# Fitting a helical minibinder to a strand-and-loop surface of Pseudomonas topoisomerase II

A binder at this site had to cover exposed valines, leucines and tyrosines interspersed with charged side chains and backbone polar groups. Burying greasy surface is favorable, but any polar group buried along with it needs a partner. The target was Pseudomonas topoisomerase II, possibly just one domain of it, and the binder was a 71-residue minibinder.

Target sequence: MRTAKSMLLALAILSPLSAFAYTTDEVKATTVIKEHQTSVQKYAAIHNKPMPEIKEYTYGMKLDVAKVIRKSPDLQTCSVMPKLMTYEDSKGKLNTVQYQVLGGCRNSQ

Starting binder: DPEAEEQFRLLFEFAKDIVRQNAGNPEELRRAARAGLQIMLDFYRKRGGRGERDLFVEFALEFLDFFARQQ

The predicted pose of the binder on its target:
């Protein structure tokens, strides 16, 4: 029975190693999303509008953009990073789309 | 109109990002470019087409140059 407990501890230790190996990019991605959503939540509250859900953008989607409210900042990295864009549609409703970009290395060009 | 120019610039940058996202697949690259151009065109139509026509044309031509370089 002690061997089975030792195997469970070993599995738990091995699992965090994979998460640890890429935590910097995960932290950057989480931070970008959180900061964008915090800013949009403040905008939505000020204008008395529902907070939009995040939808993943696909290139077949029709976007009714009447006014861009906010885009998340470009980061100066060569990693793939999330980008968010929040906009008002022609009905005045807030919408947020998420997509992936190579970091600022390509956008800086 | 500085607000209109900024709005077109934001959509232009979004359209370029979508095209770059699809750089590895020629069919998806073309669909992404069409979608990006359509978003800018639809935005121009909503704004009534006064001085915005010149802005739309300028950004659309630059976008098509960009798209040509992605192929």
């Amino acid at each position: 029975m002690r061997t089975a407990k030792s195997m469970l501890l070993a599995l738990a230790i091995l699992s965090p190693l994979s998460a640890f190996a890429y935590t910097t990019d995960e932290v950057k991605a989480t931070t970008v999303i959180k900061e964008h959503q915090t800013s949009v939540q403040k905008y939505a509250a000020i204008h008395n509008k529902p907070m939009p859900e995040i939808k993943e953008y696909t290139y077949g989607m029709k976007l009714d953009v009447a006014k861009v409210i906010r885009k998340s900042p470009d980061l100066q990295t060569c990693s793939v990073m999330p980008k968010l864009m929040t906009y008002e549609d022609s009905k005045g409703k807030l919408n947020t789309v998420q997509y992936q970009v190579l970091g600022g290395c390509r956008n800086s060009q | 109109d500085p607000e209109a120019e900024e709005q077109f610039r934001l959509l232009f940058e979004f359209a370029k990002d979508i095209v770059r996202q699809n750089a590895g697949n020629p069919e998806e690259l073309r669909r992404a470019a069409r979608a990006g151009l359509q978003i800018m065109l639809d935005f121009y139509r909503k704004r009534g087409g006064r001085g915005e026509r010149d802005l739309f044309v300028e950004f659309a031509l630059e976008f098509l140059d960009f798209f040509a370089r992605q192929q």

All structures and binding outcomes here were computed from modelled interfaces, and none was measured. Each trial edited the working design, meaning the best binder up to that point, and was compared with it.

## Trial 1: F14Y, R31Q, F43L

On the binder's first helix, F14 sat among target Y57, L63, M85 and Y99. On the second, R31 rested against target Y59, and F43 against V65 and A66.

The predictions suggested that these edits may make the binder far weaker, and they were dropped. No reliable binding geometry emerged. An added hydroxyl may have suited the greasy patch around position 14 poorly, but that edit was not tested alone.

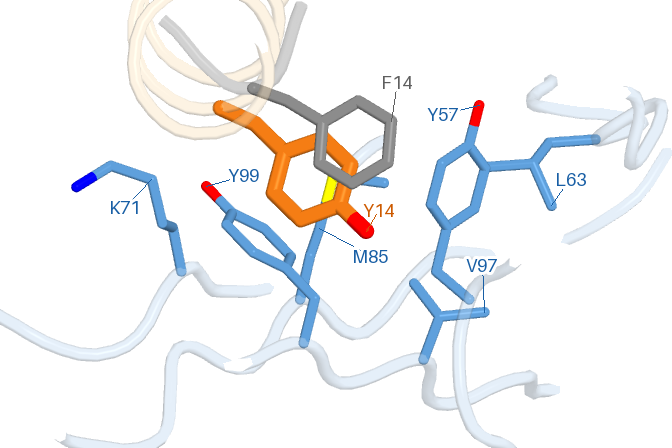
F14Y, with the old side chain gray, the new one orange, and target residues including Y57, L63, M85 and Y99 blue. Dashes in these pictures mark polar contacts in a single prediction; the text counts only contacts that most of the models share.

## Trial 2: F14H, A32K, K46R

Binder F14 occupied that same patch, A32 grazed target Y59, and K46 lay along target D64, V65 and A66, forming a salt bridge with D64.

Here the edits lowered predicted binding sharply and were discarded. The model could not place the binder with confidence. Histidine's polar ring was a plausible liability beside target L63 and M85.

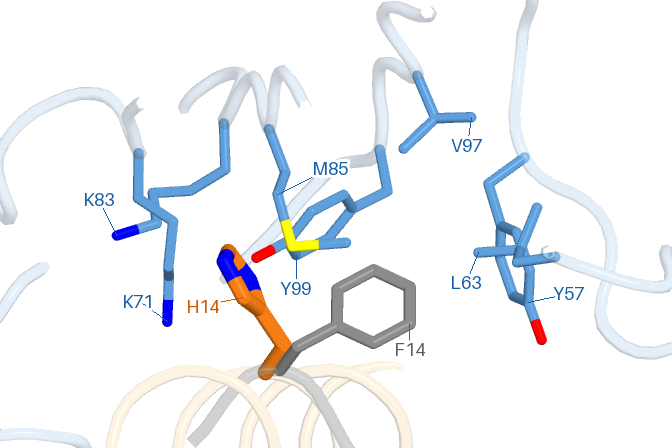
F14H laid onto the earlier design's pose, near target Y57, L63, M85 and Y99.

## Trial 3: Q7N, E28Y, R31I

Binder Q7 touched target K67 and V68 and hydrogen-bonded to the V68 backbone. E28 hydrogen-bonded to target Y59, which R31 also contacted.

This set was expected to weaken the complex and was not kept. The shorter N7 held the backbone bond but lost K67, Y28 found no lasting partner, and I31 only brushed Y59. Binder L10 also lost its hydrogen bond to target K71. These losses apparently outweighed new contacts with target M85 and Q100.

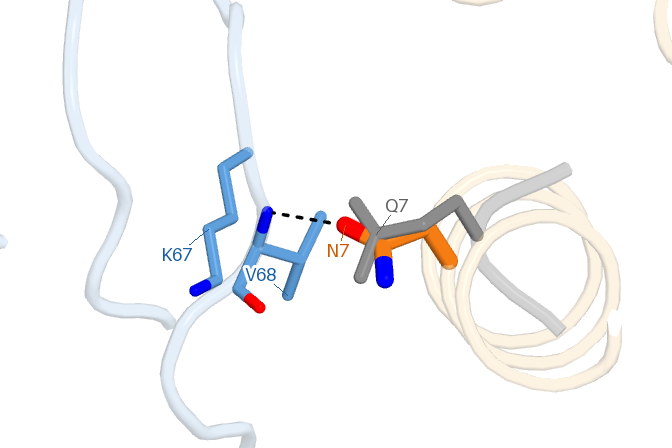
Q7N beside target K67 and V68.

## Trial 4: L11R, I18M, A32M

Binder L11 covered target V65 and V68, I18 leaned on Y57, and A32 just reached Y59.

Under these edits, predicted affinity fell, so the working design stayed. R11 hydrogen-bonded to the target backbone at V65 and A66, M18 kept Y57, and M32 met Y59. Salt bridges appeared elsewhere, but binder L10 lost K71 and F14 lost Y57. The new polar contacts probably did not repay the disturbed packing.

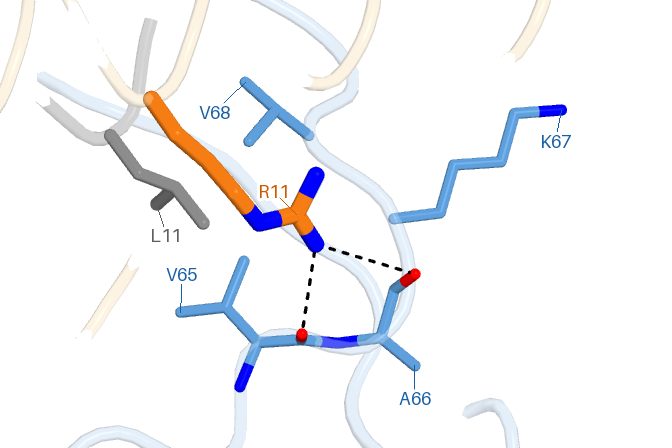
L11R with target V65, A66, K67 and V68.

## Trial 5: Q7E, D17V, I18S

Binder Q7 bonded to the backbone of target V68, D17 hydrogen-bonded to Y99 and touched V101, and I18 contacted Y57.

The edited binder was predicted to fall far short of the working design and was set aside. Its placement was too uncertain to read contacts from. Still, glutamate lacks glutamine's hydrogen-bond donor, valine cannot bond to a tyrosine hydroxyl, and serine offers little packing surface, so any of them could have contributed.

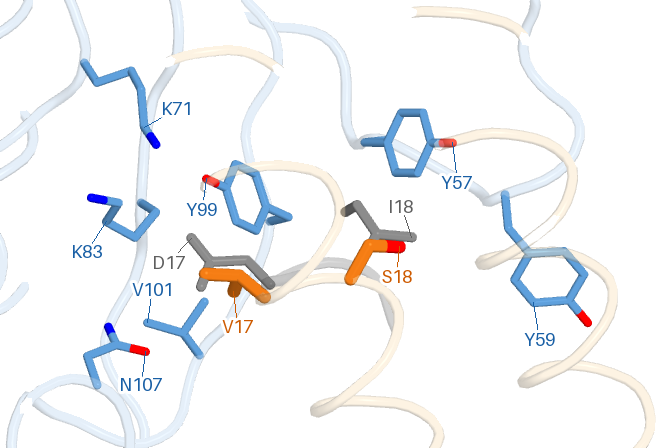
D17V and I18S laid onto the earlier design's pose, near target Y57, Y59, Y99 and V101.

## Trial 6: L10P, F14S, K46I

Binder L10 touched target V68 and K71, with a backbone hydrogen bond to K71. F14 filled the patch around target M85, and K46 paired with D64.

The modelling indicated that these edits may leave the binder much weaker, and none was retained. There was no dependable pose. Proline could have distorted the first helix and serine left the patch uncovered, so little could be inferred about K46I.

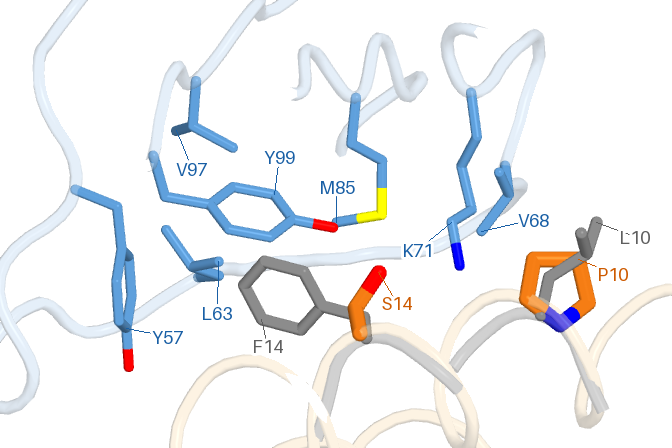
F14S and L10P laid onto the earlier design's pose, near target L63, V68, K71, M85 and Y99.

## Trial 7: F14M, Q21F, K46I

Binder F14 contacted target Y57, L63, M85 and Y99, Q21 skimmed Y99 and Q100, and K46 formed the salt bridge with D64.

Here predicted binding rose greatly, and all three edits entered the working design. M14 kept the phenylalanine's partners, F21 spread over target V80, Q100, V101 and L102, and I46 stayed along D64, V65 and A66 without the salt bridge. Binder L11 also reached M85, and I18 reached Y59. Wider hydrophobic coverage and methionine's flexibility were likely reasons, though no edit could be credited individually.

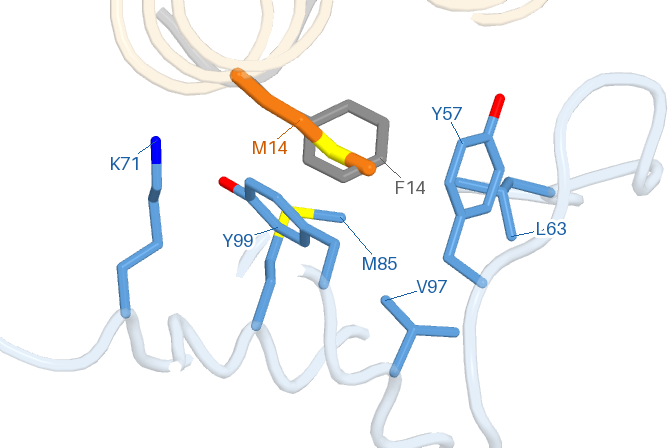
F14M among target Y57, L63, M85 and Y99.

## Trial 8: M14I, I39V, R47M

Binder M14 lay in the central patch, I39 touched target L63 from the second helix, and R47 grazed A66.

These edits were expected to weaken the complex severely and were dropped. The binder had no trustworthy placement. Isoleucine branches close to the backbone and valine is short, so the helices may have lost their fit around L63 despite remaining hydrophobic.

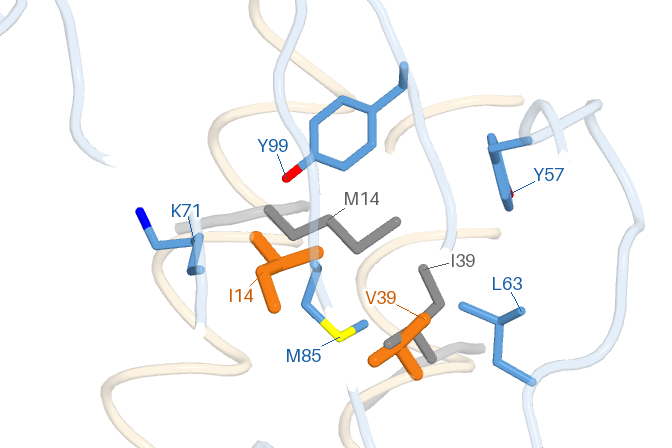
M14I and I39V with target Y57, L63, M85 and Y99.

## Trial 9: I18L, D42Q, R50E

Binder I18 sat against target Y59 and Y99, D42 formed a salt bridge with K62, and R50, on the third helix, had no regular partner.

Under these edits, computed affinity hardly moved, and the working design stood. L18 kept both tyrosines and added Y57, Q42 touched K62 without the charge pair, and E50 stayed clear of the target. Leucine seemed an adequate substitute, and the salt bridge looked dispensable in this combination.

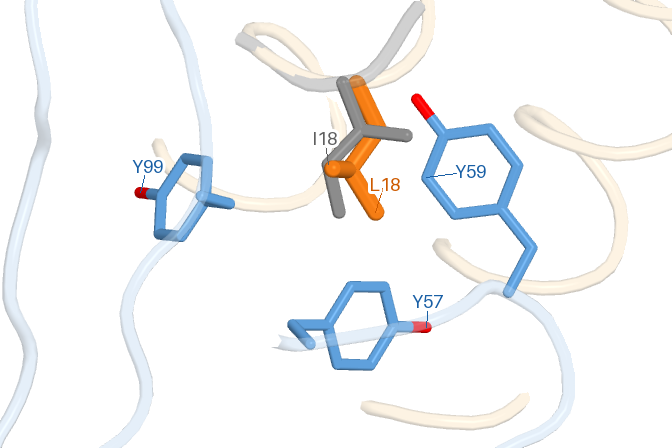
I18L among target Y57, Y59 and Y99.

## Trial 10: L10S, N22A, A35S

Binder L10 contacted target V68 and K71, N22 hydrogen-bonded to Y59, and A35 rested against Y59.

The edited binder roughly matched the working design in predicted binding and was not adopted. S10 kept V68 and the K71 hydrogen bond, which used the binder's backbone and so did not require leucine. A22 scarcely reached Y59, but binder E28 bonded to that tyrosine and S35 to the backbone of target G60, perhaps compensating.

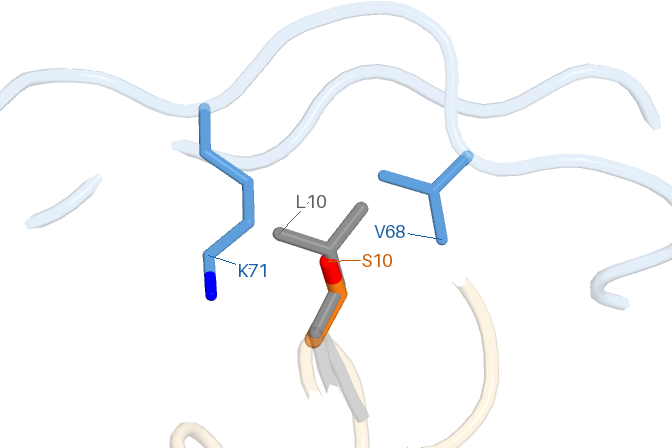
L10S beside target V68 and K71.

## Trial 11: I18N, R20P, D42A

Binder I18 touched target Y59 and Y99, R20 brushed L102, and D42 paired with K62.

By prediction, these edits may make the binder far weaker, and they were discarded. N18 still lay among the tyrosines, while P20 and A42 had no steady partners. Binder F21 lost V80, A35 lost Y59 and F43 lost V65. A helix-disrupting proline and a polar amide in a hydrophobic position were both plausible causes.

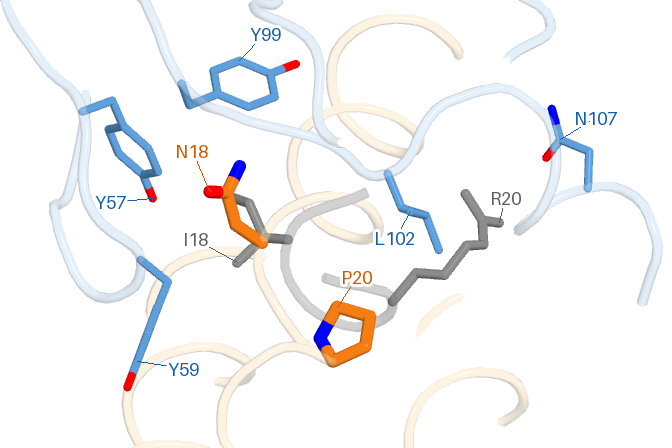
I18N and R20P with target Y57, Y59, Y99 and L102.

## Trial 12: Q7I, M14D, D17V

Binder Q7 bonded to the target V68 backbone and M14 filled the central patch. D17 touched target Y99 and V101 and sat near the like-charged D74.

Here modelled binding dropped steeply, and the edits were rejected. The binder adopted a different pose, with I7 on target V65, D14 touching only Y57, and V17 on V80, Q100, V101 and L102. The cost of burying a carboxylate at position 14 may have driven the shift.

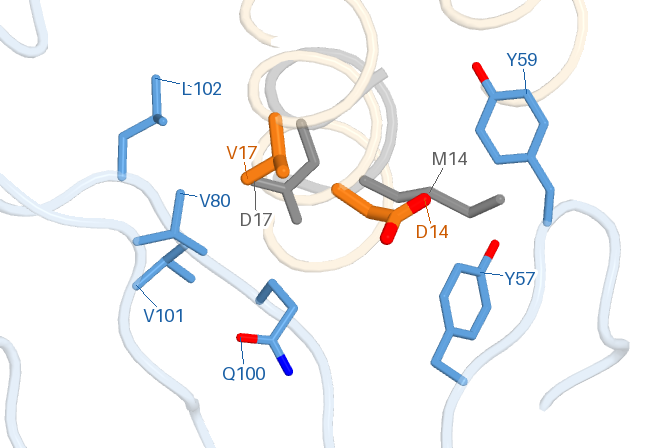
M14D and D17V, with the old binder laid onto the new pose, near target Y57, V80, V101 and L102.

## Trial 13: R20Q, A32L, D42N

Binder R20 grazed target L102, A32 sat against Y59, and D42 paired with K62.

This set was expected to weaken the complex greatly and was not kept. Q20 had no lasting contact, L32 met target Y57, and N42 hydrogen-bonded to D64. Binder M14 lost Y57 and I18 lost Y59, suggesting that the bulkier leucine disturbed the packing around the tyrosines.

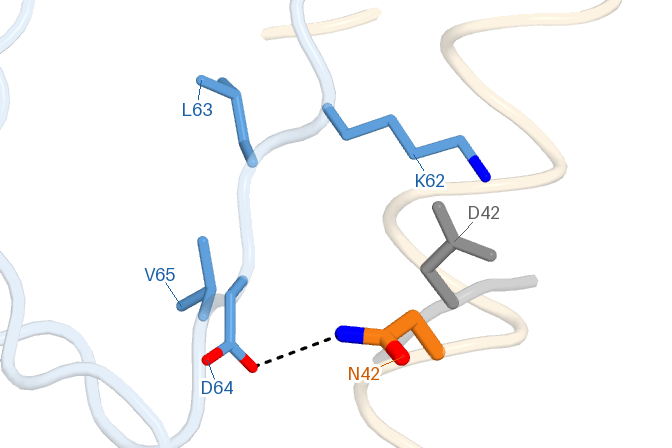
D42N near target K62, L63, D64 and V65.

## Trial 14: R20E, F43H, G51E

Binder R20 lay at the edge of target L102, F43 touched V65, and G51, on the third helix, had no regular partner.

Under these edits, predicted affinity stayed about level, leaving the working design in place. E20 still only brushed L102, and E51 remained free. H43 hydrogen-bonded to the V65 backbone, possibly an even trade for phenylalanine's packing.

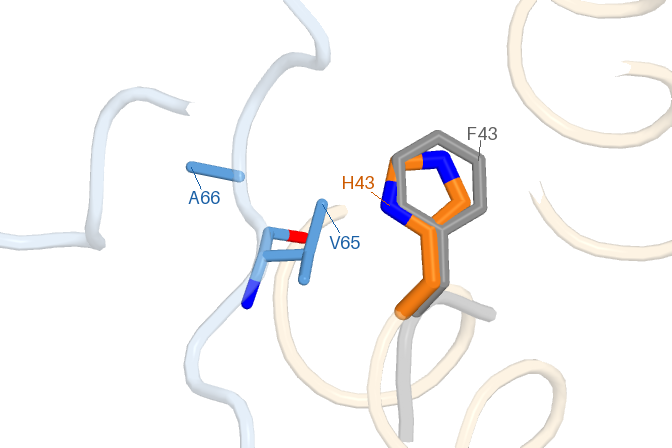
F43H beside target V65 and A66.

## Trial 15: F21V, A23R, F43H

Binder F21 covered target V80, Q100, V101 and L102. A23 sat in a loop without a steady partner, and F43 touched V65.

The edited binder was predicted to outbind the working design and replaced it, with all three edits carried forward. V21 kept V80, V101 and L102, R23 found no lasting contact, and H43 again bonded to the V65 backbone. Valine apparently sufficed for this patch, but the contacts did not clearly explain the gain, and F43H had also appeared in a neutral set.

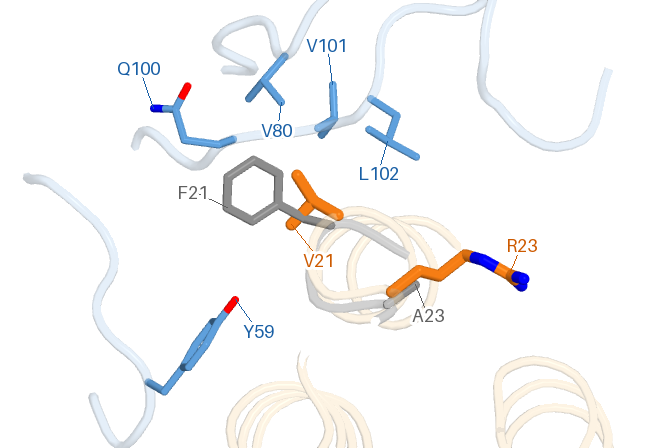
F21V and A23R with target Y59, V80, V101 and L102.

## Trial 16: L11I, E13P, R20H

Binder L11 contacted target V65, V68 and M85, E13 grazed K71, and R20 now hydrogen-bonded to N107.

The predictions suggested that these edits may weaken the binder considerably, and they were dropped. I11 lost M85, P13 still just reached K71, and H20 traded N107 for target L102 and R106. Binder Q7 and L10 also lost packing against V68 and K71 respectively, consistent with proline distorting the first helix.

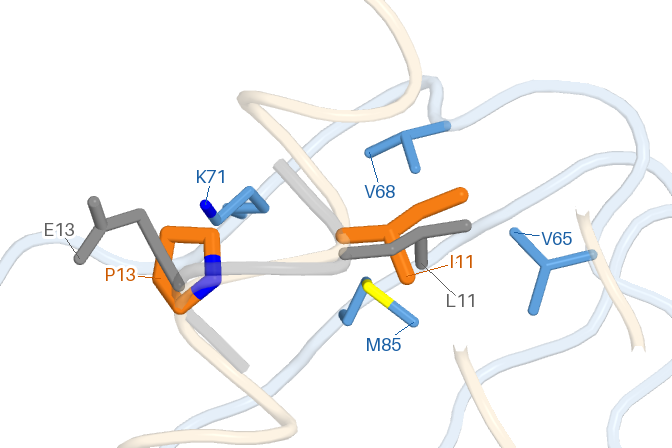
L11I and E13P near target V65, V68, K71 and M85.

## Trial 17: L11V, M14F, I46R

Binder L11 touched target V65, V68 and M85, M14 filled the central patch, and I46 lay along D64, V65 and A66.

Here predicted binding fell sharply, and the edits were not kept. V11 hardly reached the target valines, F14 lost Y57 while gaining V97, and R46 contacted only D64, through a salt bridge. Binder L10 lost K71, while D17 gained salt bridges to K71 and K83. As in trial 4, added charge pairs seemed unable to offset lost packing.

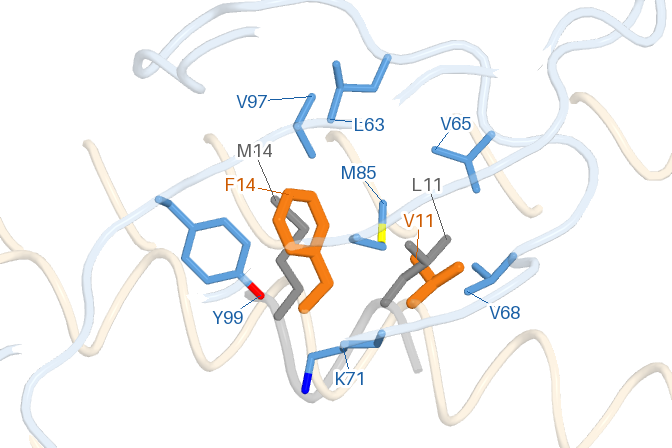
M14F and L11V among target L63, V65, V68, M85 and Y99.

## What this target wants from a binder

The best design came from trial 15 and carried F14M, Q21V, A23R, F43H and K46I. It was predicted to bind far better than the start, with a confidently modelled interface.

Final binder: DPEAEEQFRLLFEMAKDIVRVNRGNPEELRRAARAGLQIMLDHYRIRGGRGERDLFVEFALEFLDFFARQQ

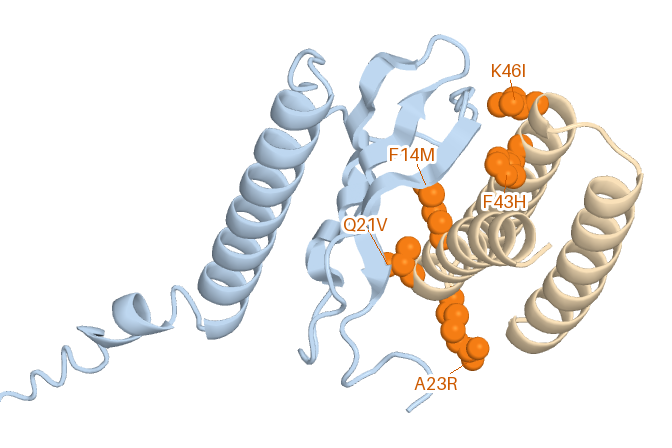
The final complex, with the target pale blue, the binder pale orange, and side chains that differ from the start as orange spheres.

Because edits always came in groups, the preferences at individual positions remained inferences. The predictions favored a hydrophobic face on the binder's first helix: leucine at 11 against target V65, V68 and M85, methionine at 14 among Y57, L63, M85 and Y99, isoleucine or leucine at 18 against the tyrosines, and valine or phenylalanine at 21 over V80, V101 and L102.

On the second helix, they favored a small residue at 32 beside target Y59, isoleucine at 39 against L63, and isoleucine at 46 along D64 to A66. Polar groups fitted where they had partners, such as binder Q7 at the target V68 backbone and H43 at the V65 backbone. Positions 10 and 22 appeared more forgiving.

The predictions disfavored sets that put proline in the first helix, polar side chains at 14 or 18, beta-branched ones at 11 or 14, or bulk at 32, along with those that gained salt bridges at the expense of hydrophobic packing.